# Reshaping a nanobody against a fungal single-stranded DNA-binding protein

The target is a single-stranded DNA-binding protein, possibly just one domain of it, from the Leotiomyceta fungi. The site is a surface of beta strands and adjoining loops that mixes charged, polar and hydrophobic side chains.

Target sequence: MTLVGRLGADPELTDTGKGQVIKYVVGTSYGPKENRQTSWFRVASFAPEGSPQRDLVMGLTKGTLVYLEGDATMRTYEDSDGKKQSSLSLVQTKVEVLKRPQPKEEEIAPEAANA

Starting nanobody: QVQLVESGGGLVQAGGSLRLSCAASGRTSRVFAMGWFRQAQGKEREFVATIDLRDGKTYYTNSVKGRFTISRDDATNTVYLQMNSLKPEDTAIYYCAALAGAFELITFDEIFYDYWGQGTQVTVSS

This is the structural model for those sequences.
């Protein structure tokens, strides 16, 4: 699975007892400006400490525009009402920075979309 | 930063009941959901139930529907799993897990849970 989107918050490093995982979310937006919708994708990175990919992921910040490749897994289960619930997980295989966020305070429009 | 401690596991006959407890301590202010996973011998760990601590909504895997109830005590930062009508296939190590941090997205995938307990054994004999 590949997508282009913006980080919803800074990535977080967690030690799971089996190793470290970096978690982040990427949002993709669609629809007209007055009713824009965003889809959020949960992403895990298992890039090992000291690797270039580890440094890249830990350097990401909220609002960073990225190109993401990941292995997608869909898990299905039922809730107490018998309804099917689905959970999509992305395990990052590649991430590239397309545009870093500008210093905040003016609500600057994304200029990269016009370039 | 968050410690999770499970209790209440043990041996019970089929059709019986157990109540598991999970007490959270440490920096719990960012914890927005707590839940239970289980791992039977030779199988992958699977989601059982979770509760969203913000609004109290609960979520369950299909195989425990109507038999298990997740609940919370906000005063003690403790989450409970009431397990009724237990079956031999419920035999597993039960792990408490917590979601924390800035994302606040509920998930049922274990790879996104931030904190884990050591597990408590539940054994259901026929």
């Amino acid at each position: 699975m590949t997508l282009v989107g913006r980080l919803g918050a800074d990535p977080e490093l967690t030690d799971t007892g089996k190793g470290q995982v970096i978690k982040y979310v990427v949002g993709t937006s669609y629809g007209p400006k007055e009713n824009r919708q965003t889809s959020w994708f949960r992403v895990a990175s298992f890039a090992p400490e000291g690797s270039p990919q580890r440094d890249l992921v830990m350097g990401l910040t909220k609002g960073t525009l990225v190109y993401l490749e990941g292995d997608a897994t869909m898990r299905t289960y039922e809730d107490s009402d018998g309804k099917k619930q689905s959970s999509l997980s992305l395990v990052q295989t590649k991430v590239e920075v397309l545009k870093r966020p500008q210093p905040k305070e003016e609500e600057i429009a994304p200029e990269a979309a016009n370039a | 930063q968050v410690q999770l401690v499970e209790s209440g596991g043990g041996l019970v006959q089929a059709g019986g009941s157990l109540r598991l407890s999970c007490a959270a301590s440490g920096r719990t202010s960012r914890v927005f959901a707590m839940g239970w996973f289980r791992q039977a011998q030779g199988k992958e760990r699977e989601f059982v139930a979770t509760i969203d601590l913000r609004d109290g909504k609960t979520y369950y895997t299909n195989s425990v529907k109507g038999r298990f109830t997740i609940s919370r005590d906000d005063a003690t930062n403790t989450v409970y799993l009431q397990m009724n009508s237990l079956k031999p296939e419920d035999t597993a190590i039960y792990y408490c897990a917590a979601l924390a941090g800035a994302f606040e997205l509920i998930t049922f995938d274990e790879i996104f849970y931030d904190y884990w307990g050591q597990g408590t054994q539940v054994t259901v004999s026929s």

Both chains are numbered sequentially, without an antibody numbering scheme. Every structure and every effect on binding here comes from computation, not experiment. Each design is made from the running best and compared with it, beginning with the starting nanobody.

## The hydrophobic side chains of CDR3

The first design combines F103S and F108M. Binder F103 rests on target A9 and V25, and F108 on target Y77. Predicted annotation for the pair: affinity-reducing. The complex cannot be modelled reliably. Losing aromatic surface is a plausible cause, but neither change can be singled out.

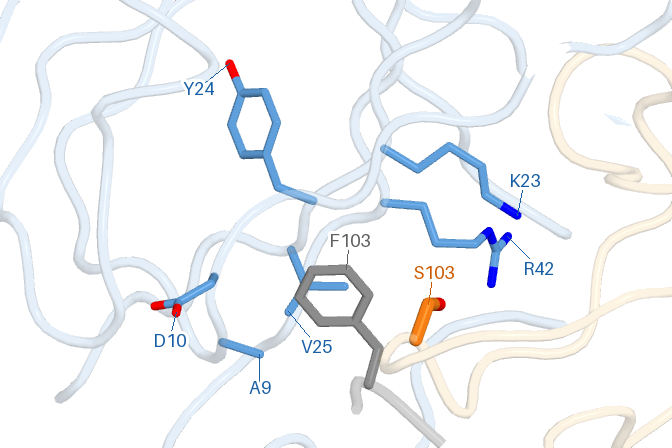
F103S near target A9, V25 and R42, with the old side chain gray, the new one orange and target residues blue. Each close-up shows one of several predicted models, with close polar atoms joined by dashes; a bond that most other predictions lack is treated as absent in the text.

F108L alone replaces the ring that meets target Y77. When it is introduced into the running best, predicted binding is weakened. No dependable pose emerges. Leucine is still hydrophobic, so the ring's size and flat shape probably matter.

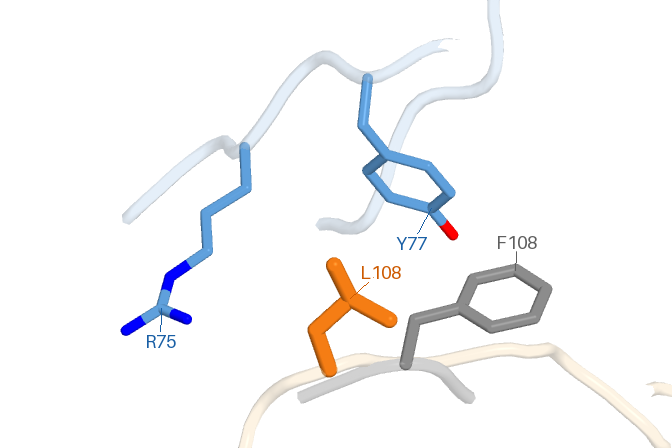
F108L beside target R75 and Y77.

Next come T107V and F112Y. Binder T107 touches target R42, while F112 lies against target K23, R42, V43, A44 and S89. If I had to sum up the prediction for this pair, it'd be much worse. The binder's placement becomes uncertain. One change removes a hydroxyl and the other adds one in close quarters; either could be responsible.

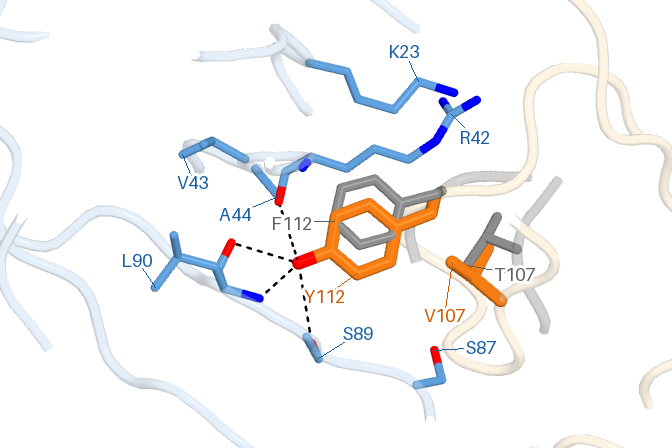
F112Y and T107V with target K23, R42, A44, S87 and S89.

L105A and F108Y alter binder residues that contact target R42 and Y77, respectively. Predicted annotation: strongly affinity-reducing. There is no trustworthy pose to inspect. Alanine may give up useful packing, or tyrosine's hydroxyl may fit poorly.

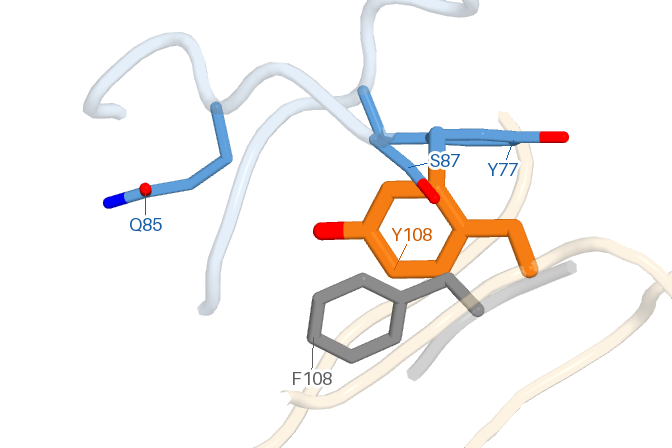
F108Y near target Y77, Q85 and S87.

## CDR2 and the first half of CDR3

Y59F removes the hydroxyl from a CDR2 residue with no consistent target contact. With it, predicted binding is left essentially unchanged. The new ring touches target D79 and Q85, apparently to little net benefit, and the change is not kept.

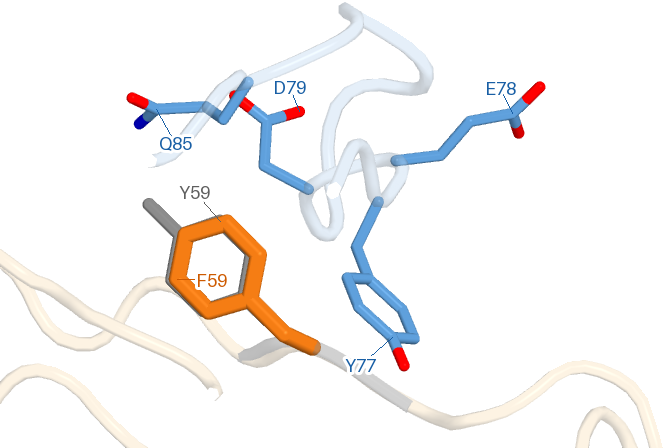
Y59F near target Y77, D79 and Q85, with the old binder laid onto the new pose.

A102L enlarges a binder residue whose backbone hydrogen-bonds to target E12. In a word, the prediction is neutral. Leucine only grazes target A9. Binder T58 and Y59 gain contacts with target S80 and E78, but binder R30 loses its salt bridge to target E12. These shifts may cancel, and alanine stays.

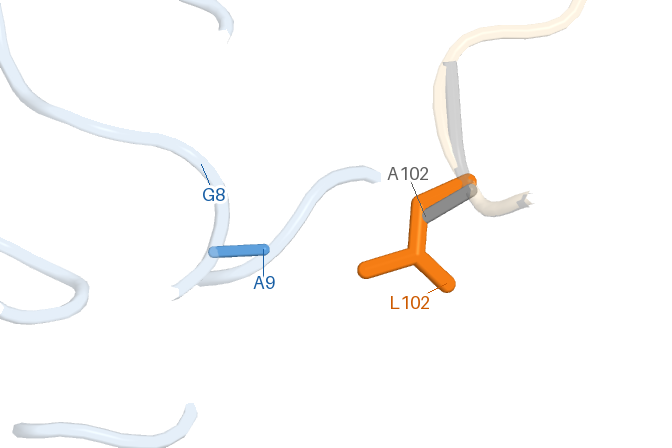
A102L beside target G8 and A9, with the old binder laid onto the new pose.

F103P replaces the ring lying on target A9 and V25. Predicted annotation: affinity-neutral. Proline packs against target V25 and R42, and its backbone hydrogen-bonds to R42. Binder R30, L105 and F112 each lose an interaction, perhaps offsetting the gain. Position 103 seems not to need an aromatic ring, but the running best stands.

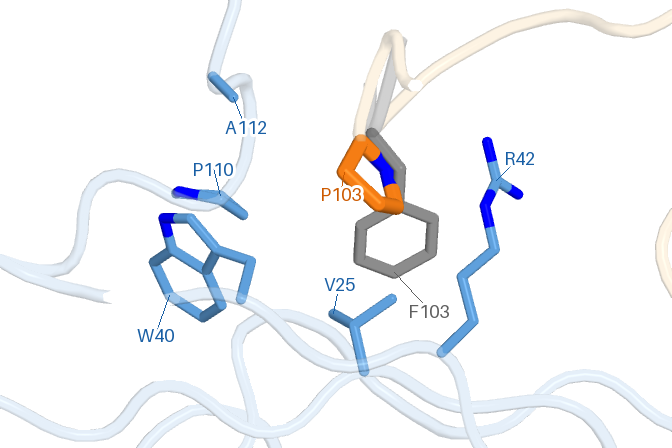
F103P near target V25, W40 and R42, with the old binder laid onto the new pose.

A102R comes with D114E. Binder A102 has its backbone bond to target E12, while D114 forms a salt bridge with target K23 and sits near the like-charged E12. When both changes are introduced, predicted binding is weakened. No convincing pose remains, so contacts cannot explain the result.

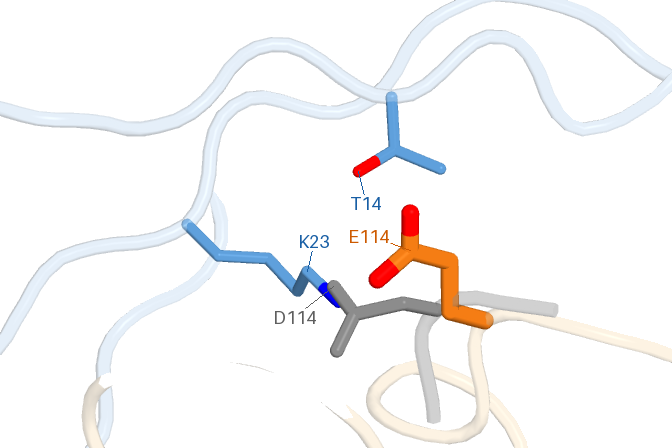
D114E beside target T14 and K23.

The next design pairs A100G with F103I. Binder A100 makes no lasting target contact, and F103 covers target A9 and V25. My one-word summary of the prediction is better, and this becomes the running best. G100 still has no steady contact, while I103 packs against target V25 and gains a backbone hydrogen bond to target R42. Isoleucine may fit these strands well, or glycine may let the loop settle; the credit cannot be divided.

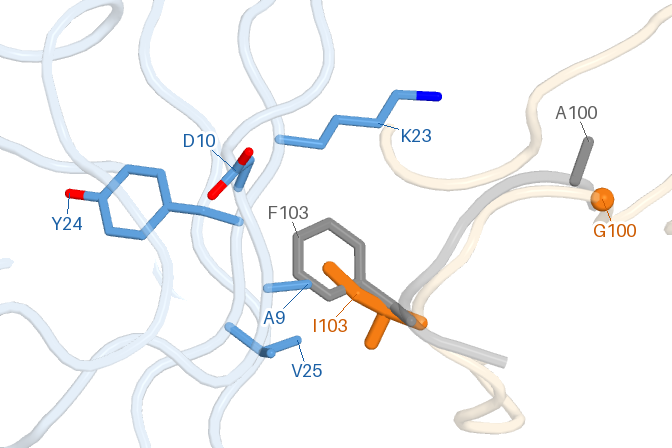
F103I and A100G with target A9, K23 and V25.

A102P changes a binder residue that now only brushes target E12. Predicted annotation: affinity-enhancing, so it is carried forward. Proline packs against target A9, and binder F108 gains packing with target Q85 and a backbone hydrogen bond to target S87. Since leucine brought no benefit earlier, proline probably helps by restricting the loop's shape more than by adding bulk.

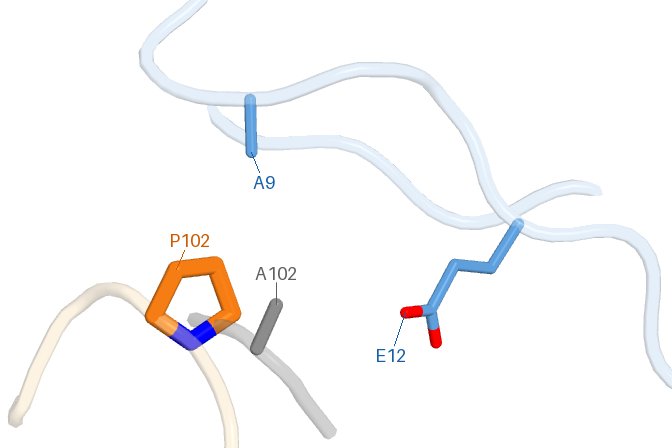
A102P beside target A9 and E12.

## The strands and loop from target R75 to S89

Y59F now returns with F108V. In the running best, binder Y59 touches target D79 and Q85, and F108 reaches target R75, Y77, Q85 and S87. With these changes, predicted binding is weakened. V108 retains only R75 and Y77, and F59 sits against target Y77 and D79. Binder Y60 and T107 gain hydrogen bonds, but F47, K57 and T58 lose contacts. The smaller valine is the likelier cause, given F108L, although Y59F was neutral only in an earlier setting.

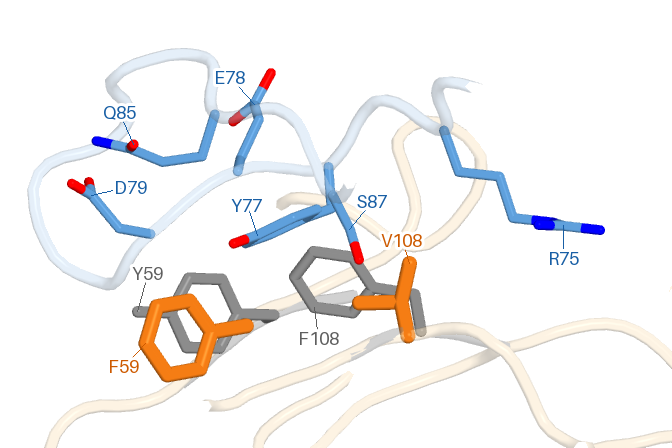
F108V and Y59F with target R75, Y77, D79, Q85 and S87.

Y59N is paired with L105F. Binder Y59 meets target D79 and Q85; L105 lies against target W40 and R42, with a backbone hydrogen bond to R42. Summed up, the prediction is much worse. The model settles on no reliable arrangement. Asparagine may cover too little surface, or phenylalanine may crowd its neighbours.

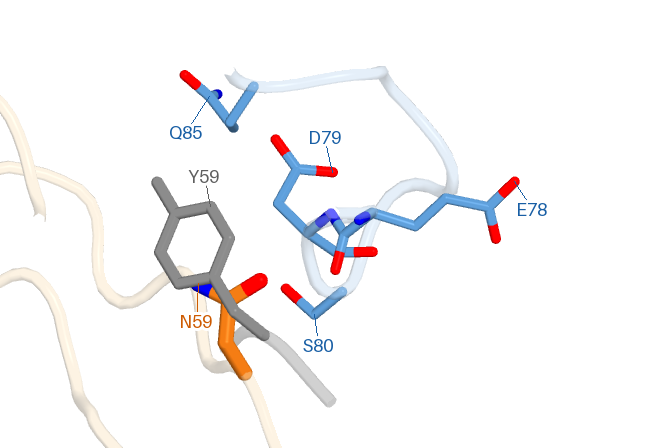
Y59N near target E78, D79 and Q85.

T107Q lengthens a polar binder side chain that rests on target R42. Predicted annotation: affinity-enhancing, and it joins the running best. Glutamine hydrogen-bonds to target S87, while binder Y59 and I106 gain packing with target E78 and Q85, respectively. Its longer reach probably lets the amide meet the serine with the loop well seated.

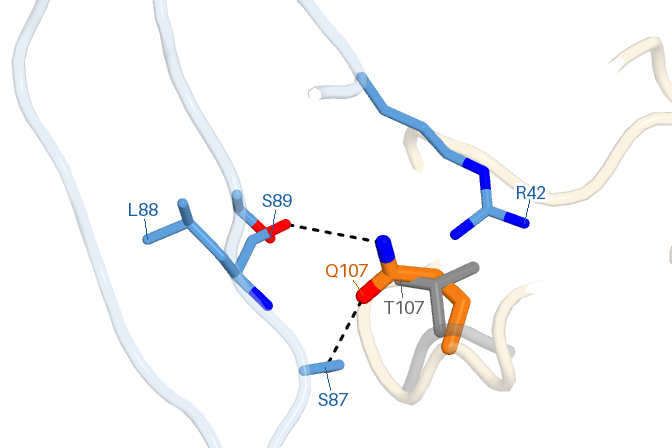
T107Q beside target R42, S87 and S89.

Q107S shortens the side chain that bonds to target S87. When it is introduced, predicted binding is greatly weakened. Serine scarcely reaches target R42 or S87. Binder I103 and F108 lose their backbone hydrogen bonds and Y59 leaves target E78, despite gains at binder L105 and D114. Polarity alone seems insufficient without length, so glutamine stays.

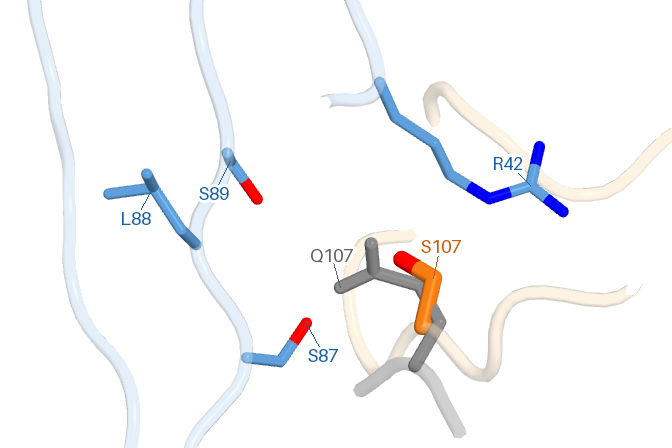
Q107S beside target R42, S87 and S89.

K57Y and Y59R both alter CDR2. Binder K57 forms salt bridges with target D79 and D81, and Y59 packs against target E78, D79 and Q85. If I had to sum up this prediction, it'd be far worse. No credible pose is found. Arginine might seem suited to this acidic patch, but the pair removes both an established charge partner and a packed ring, and either loss could matter.

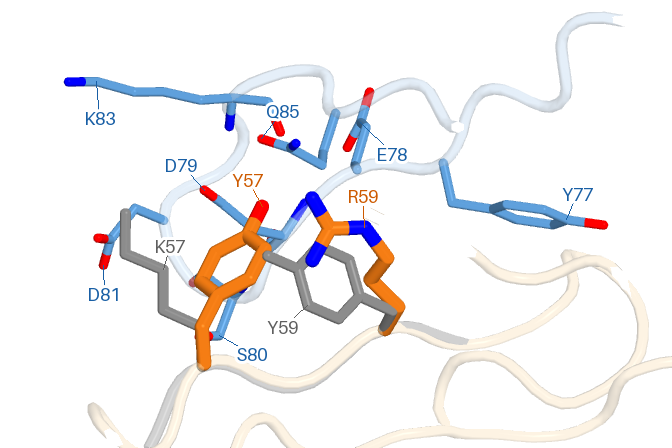
Y59R and K57Y near target E78, D79, D81 and Q85, with the variant laid onto the earlier design's pose.

## The whole interface

The overall best carries A100G, A102P, F103I and T107Q. It is predicted to bind far better than the starting nanobody, with a confidently modelled interface.

Final nanobody: QVQLVESGGGLVQAGGSLRLSCAASGRTSRVFAMGWFRQAQGKEREFVATIDLRDGKTYYTNSVKGRFTISRDDATNTVYLQMNSLKPEDTAIYYCAALGGPIELIQFDEIFYDYWGQGTQVTVSS

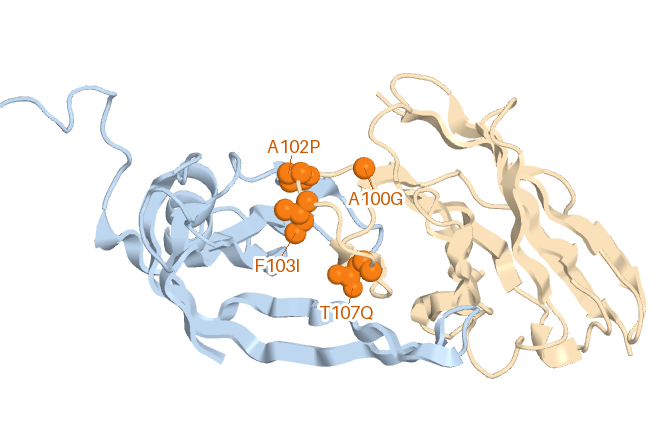
The final complex, with the target pale blue, the binder pale orange and side chains that differ from the start as orange spheres.

The predictions favor a CDR3 that lies along the target's strands, with backbone hydrogen bonds to target K23, R42 and S87. They favor proline at binder 102 and, together with G100, isoleucine at 103, both against target V25 in the final model. Binder 107 does best with a long polar side chain reaching target S87, and 108 with phenylalanine spread over target R75, Y77 and Q85 to S87.

The model also rests on binder D109, paired with target R75 and S89, and F112, packed against target R42 to A44. Binder K57 and K65 supply positive charge to the acidic target E78, D79 and D81, with the ring of binder Y59 alongside. These roles are less firmly established, since the positions were mostly changed in pairs or not at all.

The predictions argue against shortening Q107 or trading the F108 ring for an aliphatic side chain. They also advise caution with binder K57, L105 and F112, whose replacements all came in paired designs with much weaker predicted binding.